# Nanobody substitutions against endoplasmic reticulum resident protein 27

Target, endoplasmic reticulum resident protein 27 from Sauria: MRSSILWGFYVMFFVGYAEEVSTSEGTVKGPRKPVLLEDVAATEAFINAAEVVVVGFFKDSERPEVSEFLIMVQNIPEVPFAIANGSQVLSHYNVTRNTISLFRMVDNKRQDVEIEDIKGLDANKLSRFVRANELRWVTEYNPMTAVGLFDSVVETHLLLLTNKSSPMHTEMMNKYREAAKLFQGKLLFILVDILAKGNDRVMSYFHLKKSQLPALAAYHTPDEEQEVLSLDDISVEIIKEFCDGFLQKLQAKEKLKTEDKVLKEEL

Starting nanobody, numbered sequentially along the chain: QVQLQESGGGLVQAGGSLRLSCAASGSIGPIDTMGWYRQAPGKQREFVAISFEEGTIYAGSVKGRFTISRDNAKNTVYLQMNSLEPEDTAVYYCNVIDGIRRYWGQGTQVTVSA

Predicted complex (target, then binder):
């Protein structure tokens, strides 16, 4: 029904302040501006257009905290940002106070912070909120992203342990990212760069040696079930079969536990 | 295998202060991430604060009242809780992420009376 072309045109018309468009490089740019969202349909389209987006839902755009949001927009160019302030939009999203919301496709999650309650709020604190909750189709493991990875409702993790400097890394990532989309809401796909500070210990947790990398490790956080697969070649099909097999193992184990519990309670 | 020991909970009047601590042992190196979650009766466990190398993150409901800090030499994280409200009543859990594994303490009760 609604198209991104129509909303893009409408938004550009209302964003009348000077913004110079560059086709490649060498063009002077003005400050980056968030997209202005005027209704629920535009807001839903924006949320569904990228794997991570951030929306400022502002009842009172004159509050000084909104200025800190705008500063944060400059610091995170890889995330689409928008502002919505219409009463119907705010009501639809259950917003009663100025709120910054992060939306992500990988687990269909909305993460909120109500910015009027935060003493000493600045753009750096908002940026940390975004960084900690920025889960993508493939999320690189580090101490900041670990917060979001373990707070997700998706309790099954797939880790790719590899050297990011490998000449095959880009091709591997393309296939890994493609496979991740098949498991939206079922597994979180994680990249572990074994050369990053402290990440080599992940090999020890899975009893892997450098000679076995690149490798996949599936991990179910509540019961620590795991499986590993050393990769000679990577394909979307190999990844899918490994993930399907692990998920089936978890499902079978859960059914047995439920049947066992019911029988014991009846005795 | 990381073991966590919380302390510092108890009963306090509204407006009062408590300091929680959590010592981690059994880690093979510096712990990446140390933090606090809480669970009130009948509610889901919720995030409170986390400390990592680049900084700290707080839940909105506690920001400005609670301060997380850590002593890396002792692998110990602290939560200074000021201006406590009855709504802060919960079991507070230490949480550690070390590599791809998450560890929980057994919890310490904080009760804030009106």
């Amino acid at each position: 029904m609604r198209s991104s072309i129509l909303w893009g045109f409408y938004v550009m018309f209302f964003v009348g302040y000077a913004e110079e468009v560059s086709t490649s490089e060498g063009t002077v740019k003005g400050p980056r501006k968030p997209v202005l969202l005027e209704d629920v349909a535009a807001t839903e389209a924006f949320i569904n257009a990228a794997e991570v987006v951030v929306v400022g839902f502002f009842k009172d755009s004159e509050r000084p905290e909104v200025s800190e949001f705008l500063i944060m927009v400059q610091n995170i160019p890889e995330v689409p940002f928008a502002i919505a302030n219409g009463s119907q939009v705010l009501s639809h999203y259950n917003v009663t106070r100025n709120t910054i919301s992060l939306f992500r496709m990988v687990d269909n999650k909305r993460q909120d912070v109500e910015i009027e309650d935060i003493k000493g709020l600045d753009a750096n604190k908002l940026s940390r909120f975004v960084r900690a909750n920025e889960l993508r189709w493939v999320t690189e493991y580090n101490p900041m992203t670990a917060v979001g990875l373990f707070d997700s409702v998706v309790e099954t993790h797939l880790l790719l342990l590899t050297n990011k400097s490998s000449p095959m890394h880009t091709e591997m990532m393309n296939k890994y990212r493609e496979a991740a989309k098949l498991f939206q809401g079922k597994l979180l796909f994680i990249l572990v760069d074994i050369l990053a500070k402290g990440n080599d210990r992940v090999m020890s947790y899975f009893h892997l040696k450098k000679s076995q990398l690149p490798a996949l490790a599936a991990y179910h956080t509540p019961d620590e079930e795991q499986e590993v697969l050393s990769l000679d070649d990577i394909s979307v099909e190999i990844i899918k079969e490994f993930c399907d097999g692990f998920l089936q193992k978890l499902q079978a184990k859960e059914k047995l536990k439920t049947e066992d519990k019911v029988l014991k309670e009846e005795l | 295998q990381v073991q966590l020991q919380e302390s510092g909970g108890g009963l306090v009047q509204a407006g009062g202060s408590l300091r929680l601590s959590c010592a981690a042992s059994g880690s093979i190196g510096p712990i990446d991430t140390m933090g606090w979650y809480r669970q009130a009766p009948g509610k889901q466990r919720e995030f409170v604060a986390i400390s990592f190398e680049e900084g700290t993150i707080y839940a909105g409901s506690v920001k400005g009242r609670f301060t997380i800090s850590r002593d890396n030499a002792k692998n110990t994280v602290y939560l200074q809780m000021n201006s406590l409200e009855p709504e802060d009543t919960a079991v507070y859990y230490c949480n550690v992420i070390d590599g791809i594994r998450r560890y929980w303490g057994q919890g310490t009760q904080v009760t804030v009376s009106a």

All structures and binding effects here were computed rather than measured, so they may be mistaken.

## Mutant 1: E54→D

Binder E54, in CDR2, only grazed target R128 and M144. Shortening it to aspartate improved predicted binding over the starting design. D54 had no lasting target contact, while binder T33 came to rest against target P143. The shorter side chain may have let neighboring residues settle. This mutant became the template, the best design so far, on which further substitutions were made.

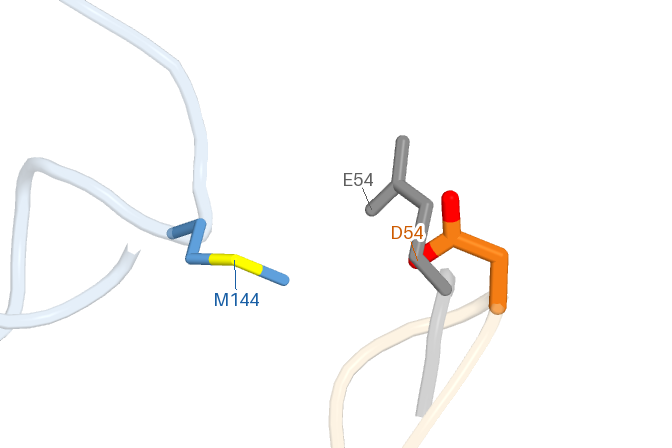
E54→D near target M144, with the old side chain gray, the new one orange and target residues blue. Only one of the repeated predictions is pictured each time, with dashes for its possible hydrogen bonds; some don't hold up in repeat predictions, and the text doesn't count them.

## Mutant 2: D32→N, T33→H, I100→L

In CDR1, D32 formed a salt bridge with target R201 and a hydrogen bond with Y141, and both it and T33 touched target P143. I100, in CDR3, lay against target Y205, F206 and Y219.

The predicted effect was strongly negative, and the template was kept. No reliable binding arrangement emerged. Losing the charge opposite R201 may have mattered, but the substitutions could not be separated.

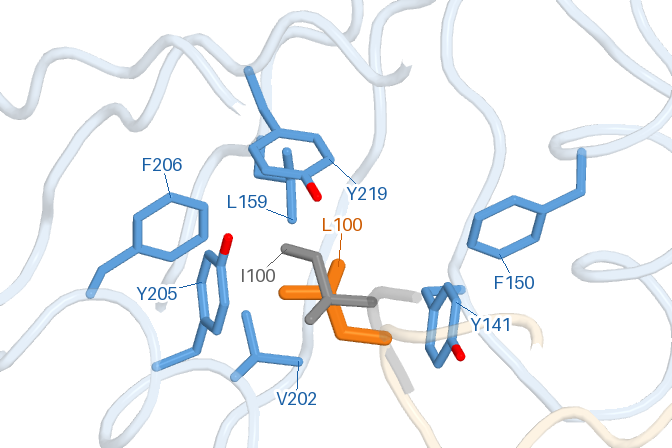
I100→L among target Y141, F150, L159, V202, Y205, F206 and Y219.

## Mutant 3: D32→E, E53→D, I100→L

These substitutions replaced D32, which paired with target R201; E53, which brushed target K197; and I100, which sat among target aromatic rings.

Predicted binding was reduced, so none was retained. E32 touched target P143 but lost the salt bridge and hydrogen bond, and D53 made no stable contact. L100 met target L159, V202, Y205 and F206. Although binder D98 now paired with R201, the result suggested that length matters as well as charge at position 32.

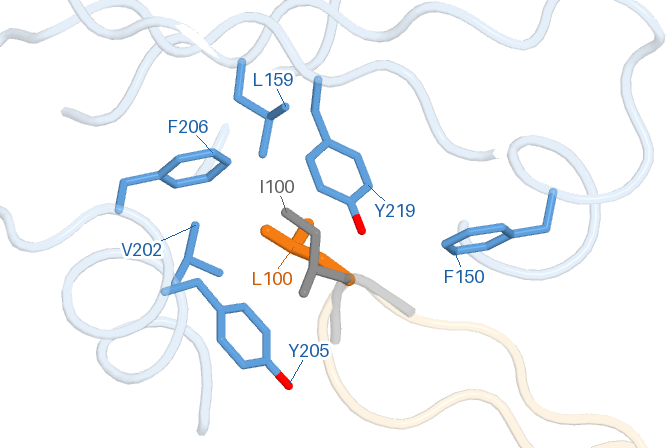
I100→L beside target L159, V202, Y205, F206 and Y219.

## Mutant 4: F52→Y, I97→L, G99→I

F52 in CDR2 covered target P143, M144 and V147. In CDR3, I97 touched target A146 and F150, and the G99 backbone hydrogen-bonded to target Y141.

Predicted binding fell sharply, and the template stood. The nanobody could not be placed with confidence. A bulky, branched residue in place of glycine may have crowded the loop, though the other substitutions could also have contributed.

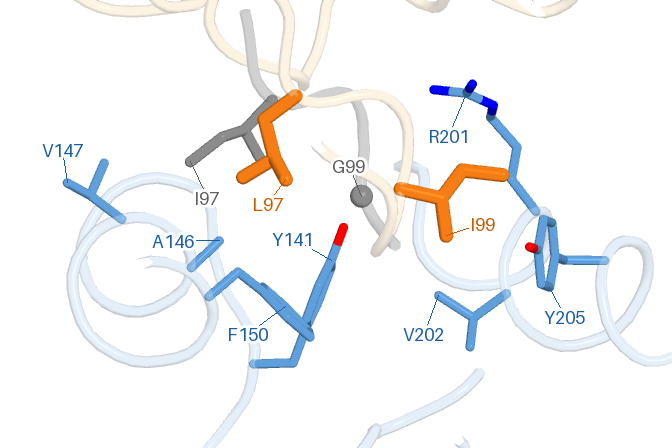
G99→I and I97→L with target Y141, A146, V147, F150 and R201.

## Mutant 5: I97→T, D98→Y, R102→H

Within CDR3, I97 met target A146 and F150, D98 lightly touched target R201, and R102 lay against target F150 while forming a salt bridge with D151.

The mutant was discarded after a large negative predicted effect. Without a dependable modelled complex, the cause was uncertain. Threonine offers less nonpolar surface than isoleucine, and histidine, shorter and mostly neutral, is a poor stand-in for arginine in a salt bridge.

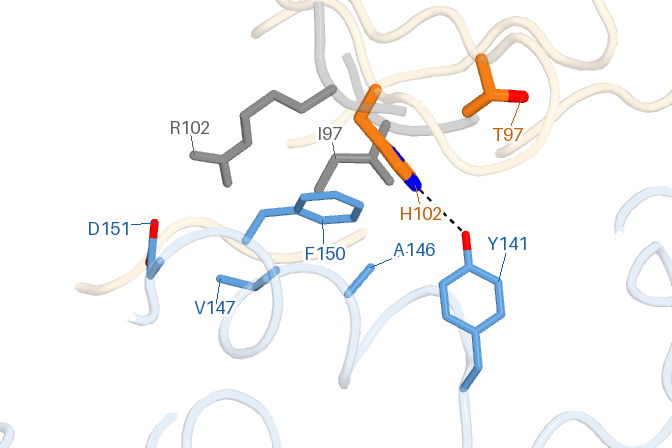
R102→H and I97→T near target A146, V147, F150 and D151.

## Mutant 6: G29→H, T33→N, F52→W

G29 in CDR1 had no regular target partner. T33 touched target P143, and F52 covered target P143, M144 and V147.

Predicted binding improved, making this the template. H29 leaned against target R201, and N33 added a hydrogen bond to the target P143 backbone. W52 retained P143 and M144, while framework residue F47 picked up target V147. The gains plausibly outweighed losses such as the hydrogen bond from binder D32 to target Y141, but no single substitution could be credited.

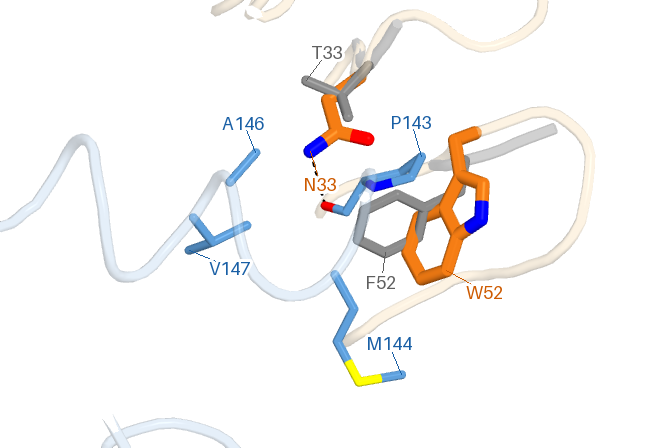
F52→W and T33→N by target P143, M144, A146 and V147, with the old binder laid onto the new pose.

## Mutant 7: I97→D

I97 rested against target A146 and F150. With aspartate there, predicted binding was greatly reduced, and isoleucine was kept. The nanobody adopted a different placement, with D97 against target L36. This lone substitution suggested that the nonpolar patch could not compensate for stripping water from a charged group.

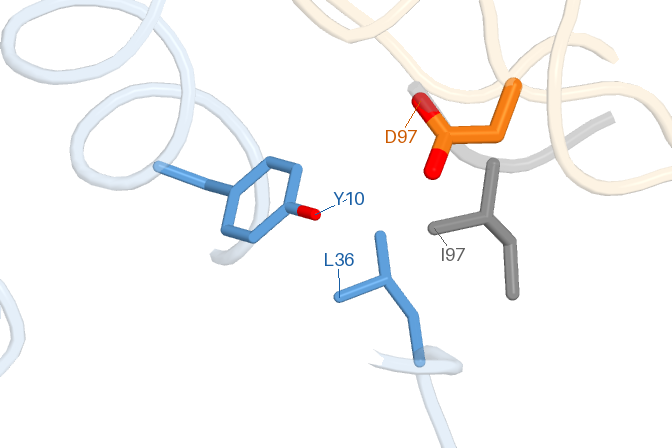
I97→D with target Y10 and L36, the old binder overlaid on the new pose.

## Mutant 8: W52→F, I100→M

W52 touched target P143 and M144, while I100 nestled against target V202, Y205, F206 and Y219.

The predicted effect was negative, leaving the template in place. F52 kept those partners and added target V147. M100 contacted target Y141, L159 and V202 but left the rings isoleucine had touched. Flexible methionine may have suited the pocket less well, or the smaller ring at 52 may have been responsible.

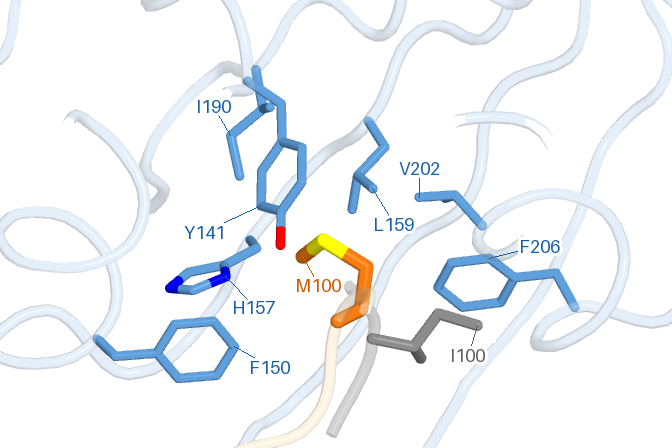
I100→M among target Y141, F150, L159, V202 and F206.

## Mutant 9: I31→W, I57→Y, G99→A

I31 in CDR1 touched target G198, I57 in CDR2 touched target M144, and the G99 backbone bonded to target Y141.

Together the substitutions had a positive predicted effect and were carried forward. W31 spread over target K197 and G198, its backbone hydrogen-bonding to R201. Y57 reached target R128 and A132 as well as M144, and A99 rested against target Y141. Broader coverage may have helped, despite the loss of the salt bridge between binder E53 and target K197.

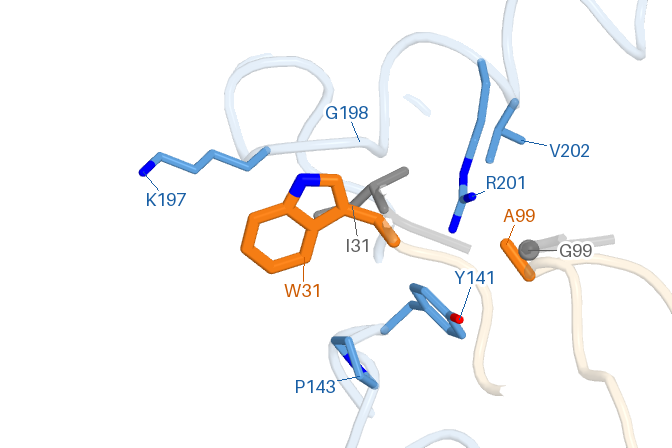
I31→W and G99→A with target Y141, K197, G198 and R201.

## Mutant 10: I28→D, E53→I, Y57→I

Neither I28 in CDR1 nor E53 held a consistent target contact, whereas Y57 lay across target R128, A132 and M144.

Predicted binding was much reduced, and the template was retained. D28 and I53 found no partners, and I57 only skimmed R128 and A132. The nanobody moved, and its W31 lost target K197 and G198. That displacement may have been costly, but the contacts did not reveal its cause.

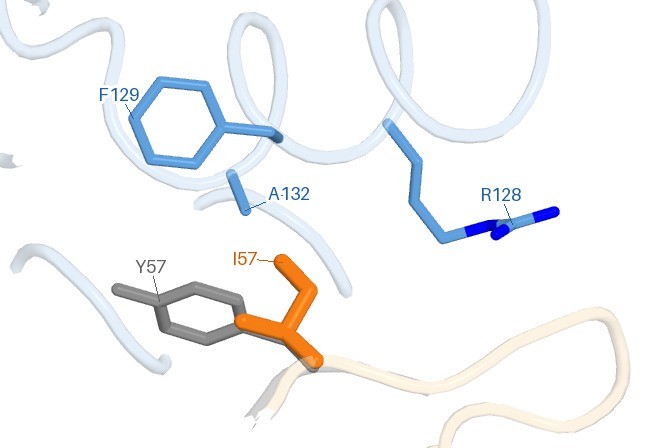
Y57→I near target R128, F129 and A132, with the old binder superimposed on the new pose.

## Mutant 11: W52→Y, I97→L, D98→S

W52 touched target P143, I97 spanned target A146 and F150, and D98 made marginal contact with target R201.

This combination reduced predicted binding and was dropped. Y52 still met P143, and S98 hydrogen-bonded to R201, but L97 kept only F150. Leucine branches farther from the backbone than isoleucine and may have fitted less closely, although its effect was not isolated.

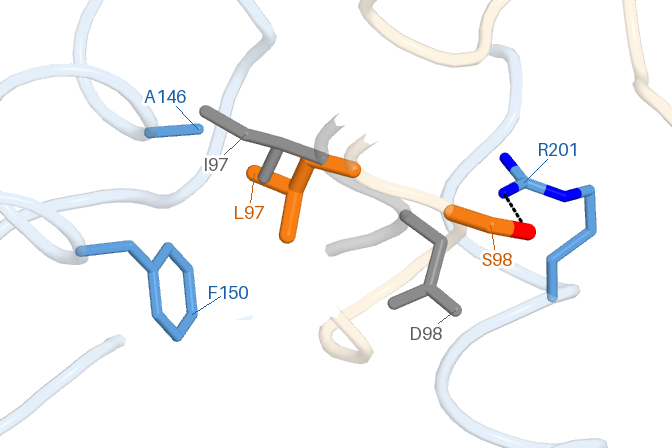
I97→L and D98→S beside target A146, F150 and R201.

## Mutant 12: H29→N, D98→A, R101→P

H29 lay against target R201, which D98 brushed. R101, in CDR3, touched target Y205 and Y219 and formed a salt bridge with E224.

The template stayed, as the predicted effect was heavily negative. The nanobody shifted, and N29 and A98 scarcely reached R201. P101 touched Y205 and E224 without a salt bridge. Lost charges, weaker contact with R201 and proline's rigid backbone were all plausible causes.

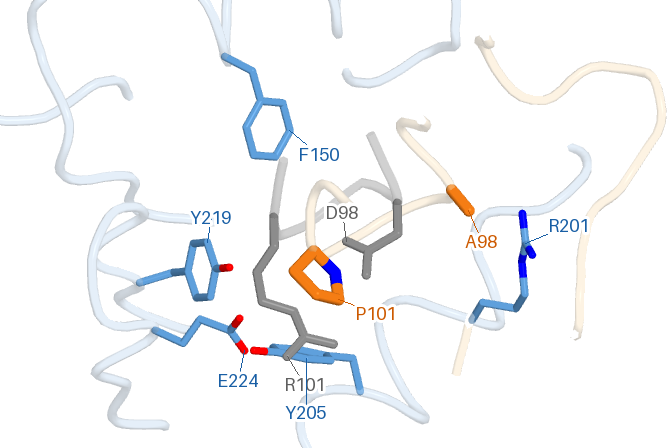
R101→P and D98→A with target R201, Y205, Y219 and E224.

## Mutant 13: E53→I, Y57→I

E53 had no stable partner, and Y57 covered target R128, A132 and M144.

Predicted binding was essentially unchanged, so the template was kept. I53 made no lasting contact, and I57 retained only M144, suggesting that tyrosine's extra reach was dispensable here. Mutant 10 differed from this one only by I28→D, which implicated that substitution in the earlier loss, at least in this background.

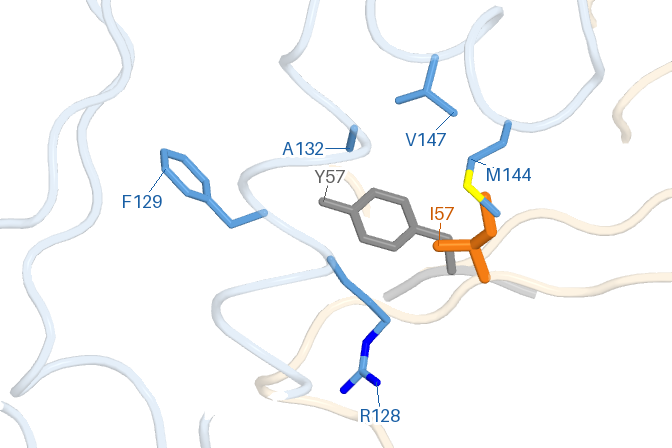
Y57→I near target R128, A132, M144 and V147.

## Mutant 14: I28→D, W31→I

I28 had no steady partner. W31 covered target K197 and G198, and its backbone bonded to target R201.

Predicted binding improved, and this mutant became the template. Neither D28 nor I31 held a target contact, but the nanobody repositioned. Binder W52 regained target M144, E53 paired with target K197, and the T56 backbone bonded to target R128, while some other contacts lapsed. The benefit was probably indirect. Set beside mutant 10, it suggested that the effect of D28 depended on the surrounding sequence.

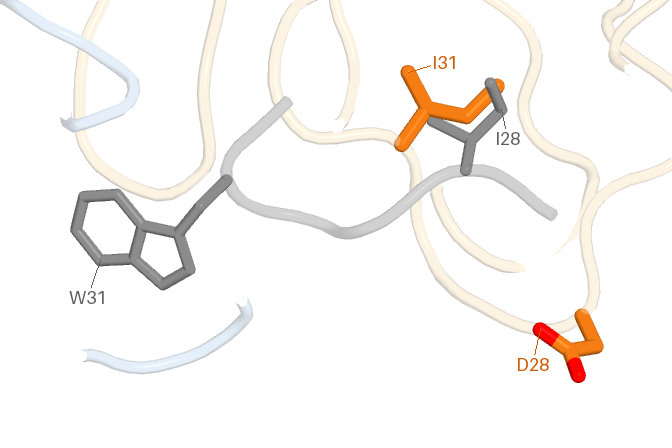
W31→I and I28→D, with the old binder laid onto the new pose and no target residue close enough to draw.

## The resulting design

Mutant 14 was the best overall, with a confidently modelled interface and predicted binding far above the start. It carried I28→D, G29→H, T33→N, F52→W, E54→D, I57→Y and G99→A.

Its sequence: QVQLQESGGGLVQAGGSLRLSCAASGSDHPIDNMGWYRQAPGKQREFVAISWEDGTYYAGSVKGRFTISRDNAKNTVYLQMNSLEPEDTAVYYCNVIDAIRRYWGQGTQVTVSA

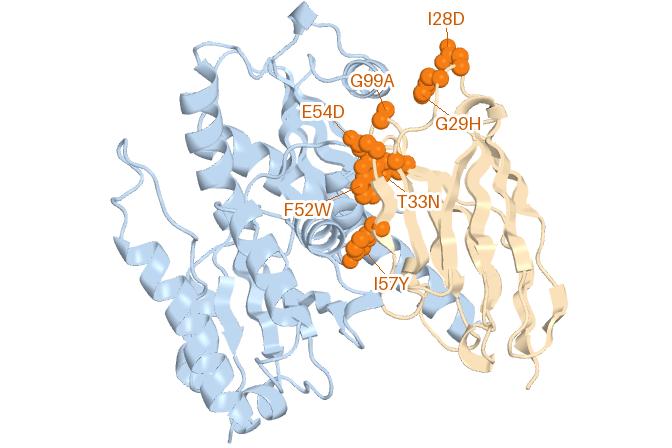
The whole final complex, with the target pale blue, the binder pale orange and side chains that differ from the start as orange spheres.

## What the predictions favored for this target

The predictions favored a nonpolar center. Binder I97 met target F150, I100 sat among target Y141, F150, L159 and I190, and W52 and I50 covered the target surface around V147. Every mutant replacing I97 or I100 lost ground, although only I97→D was tested alone. A small residue at 99 accompanied success, while position 57 accepted tyrosine or isoleucine.

Around this center, they favored matched polar groups. Binder D32, D98 and H29 engaged target R201, and N33 bonded to the target P143 backbone. Binder Y37 bonded to target D151, R101 lay against target Y205, and R102 bonded to the target F150 backbone.

The clearest thing to avoid was an acidic residue at 97. On evidence from combined substitutions, the predictions also disfavored bulk at 99, proline at 101, and replacing D32, D98 or R102. Positions 28 and 54 mattered even without steady target contact, so such residues were best judged in the context of the whole binder.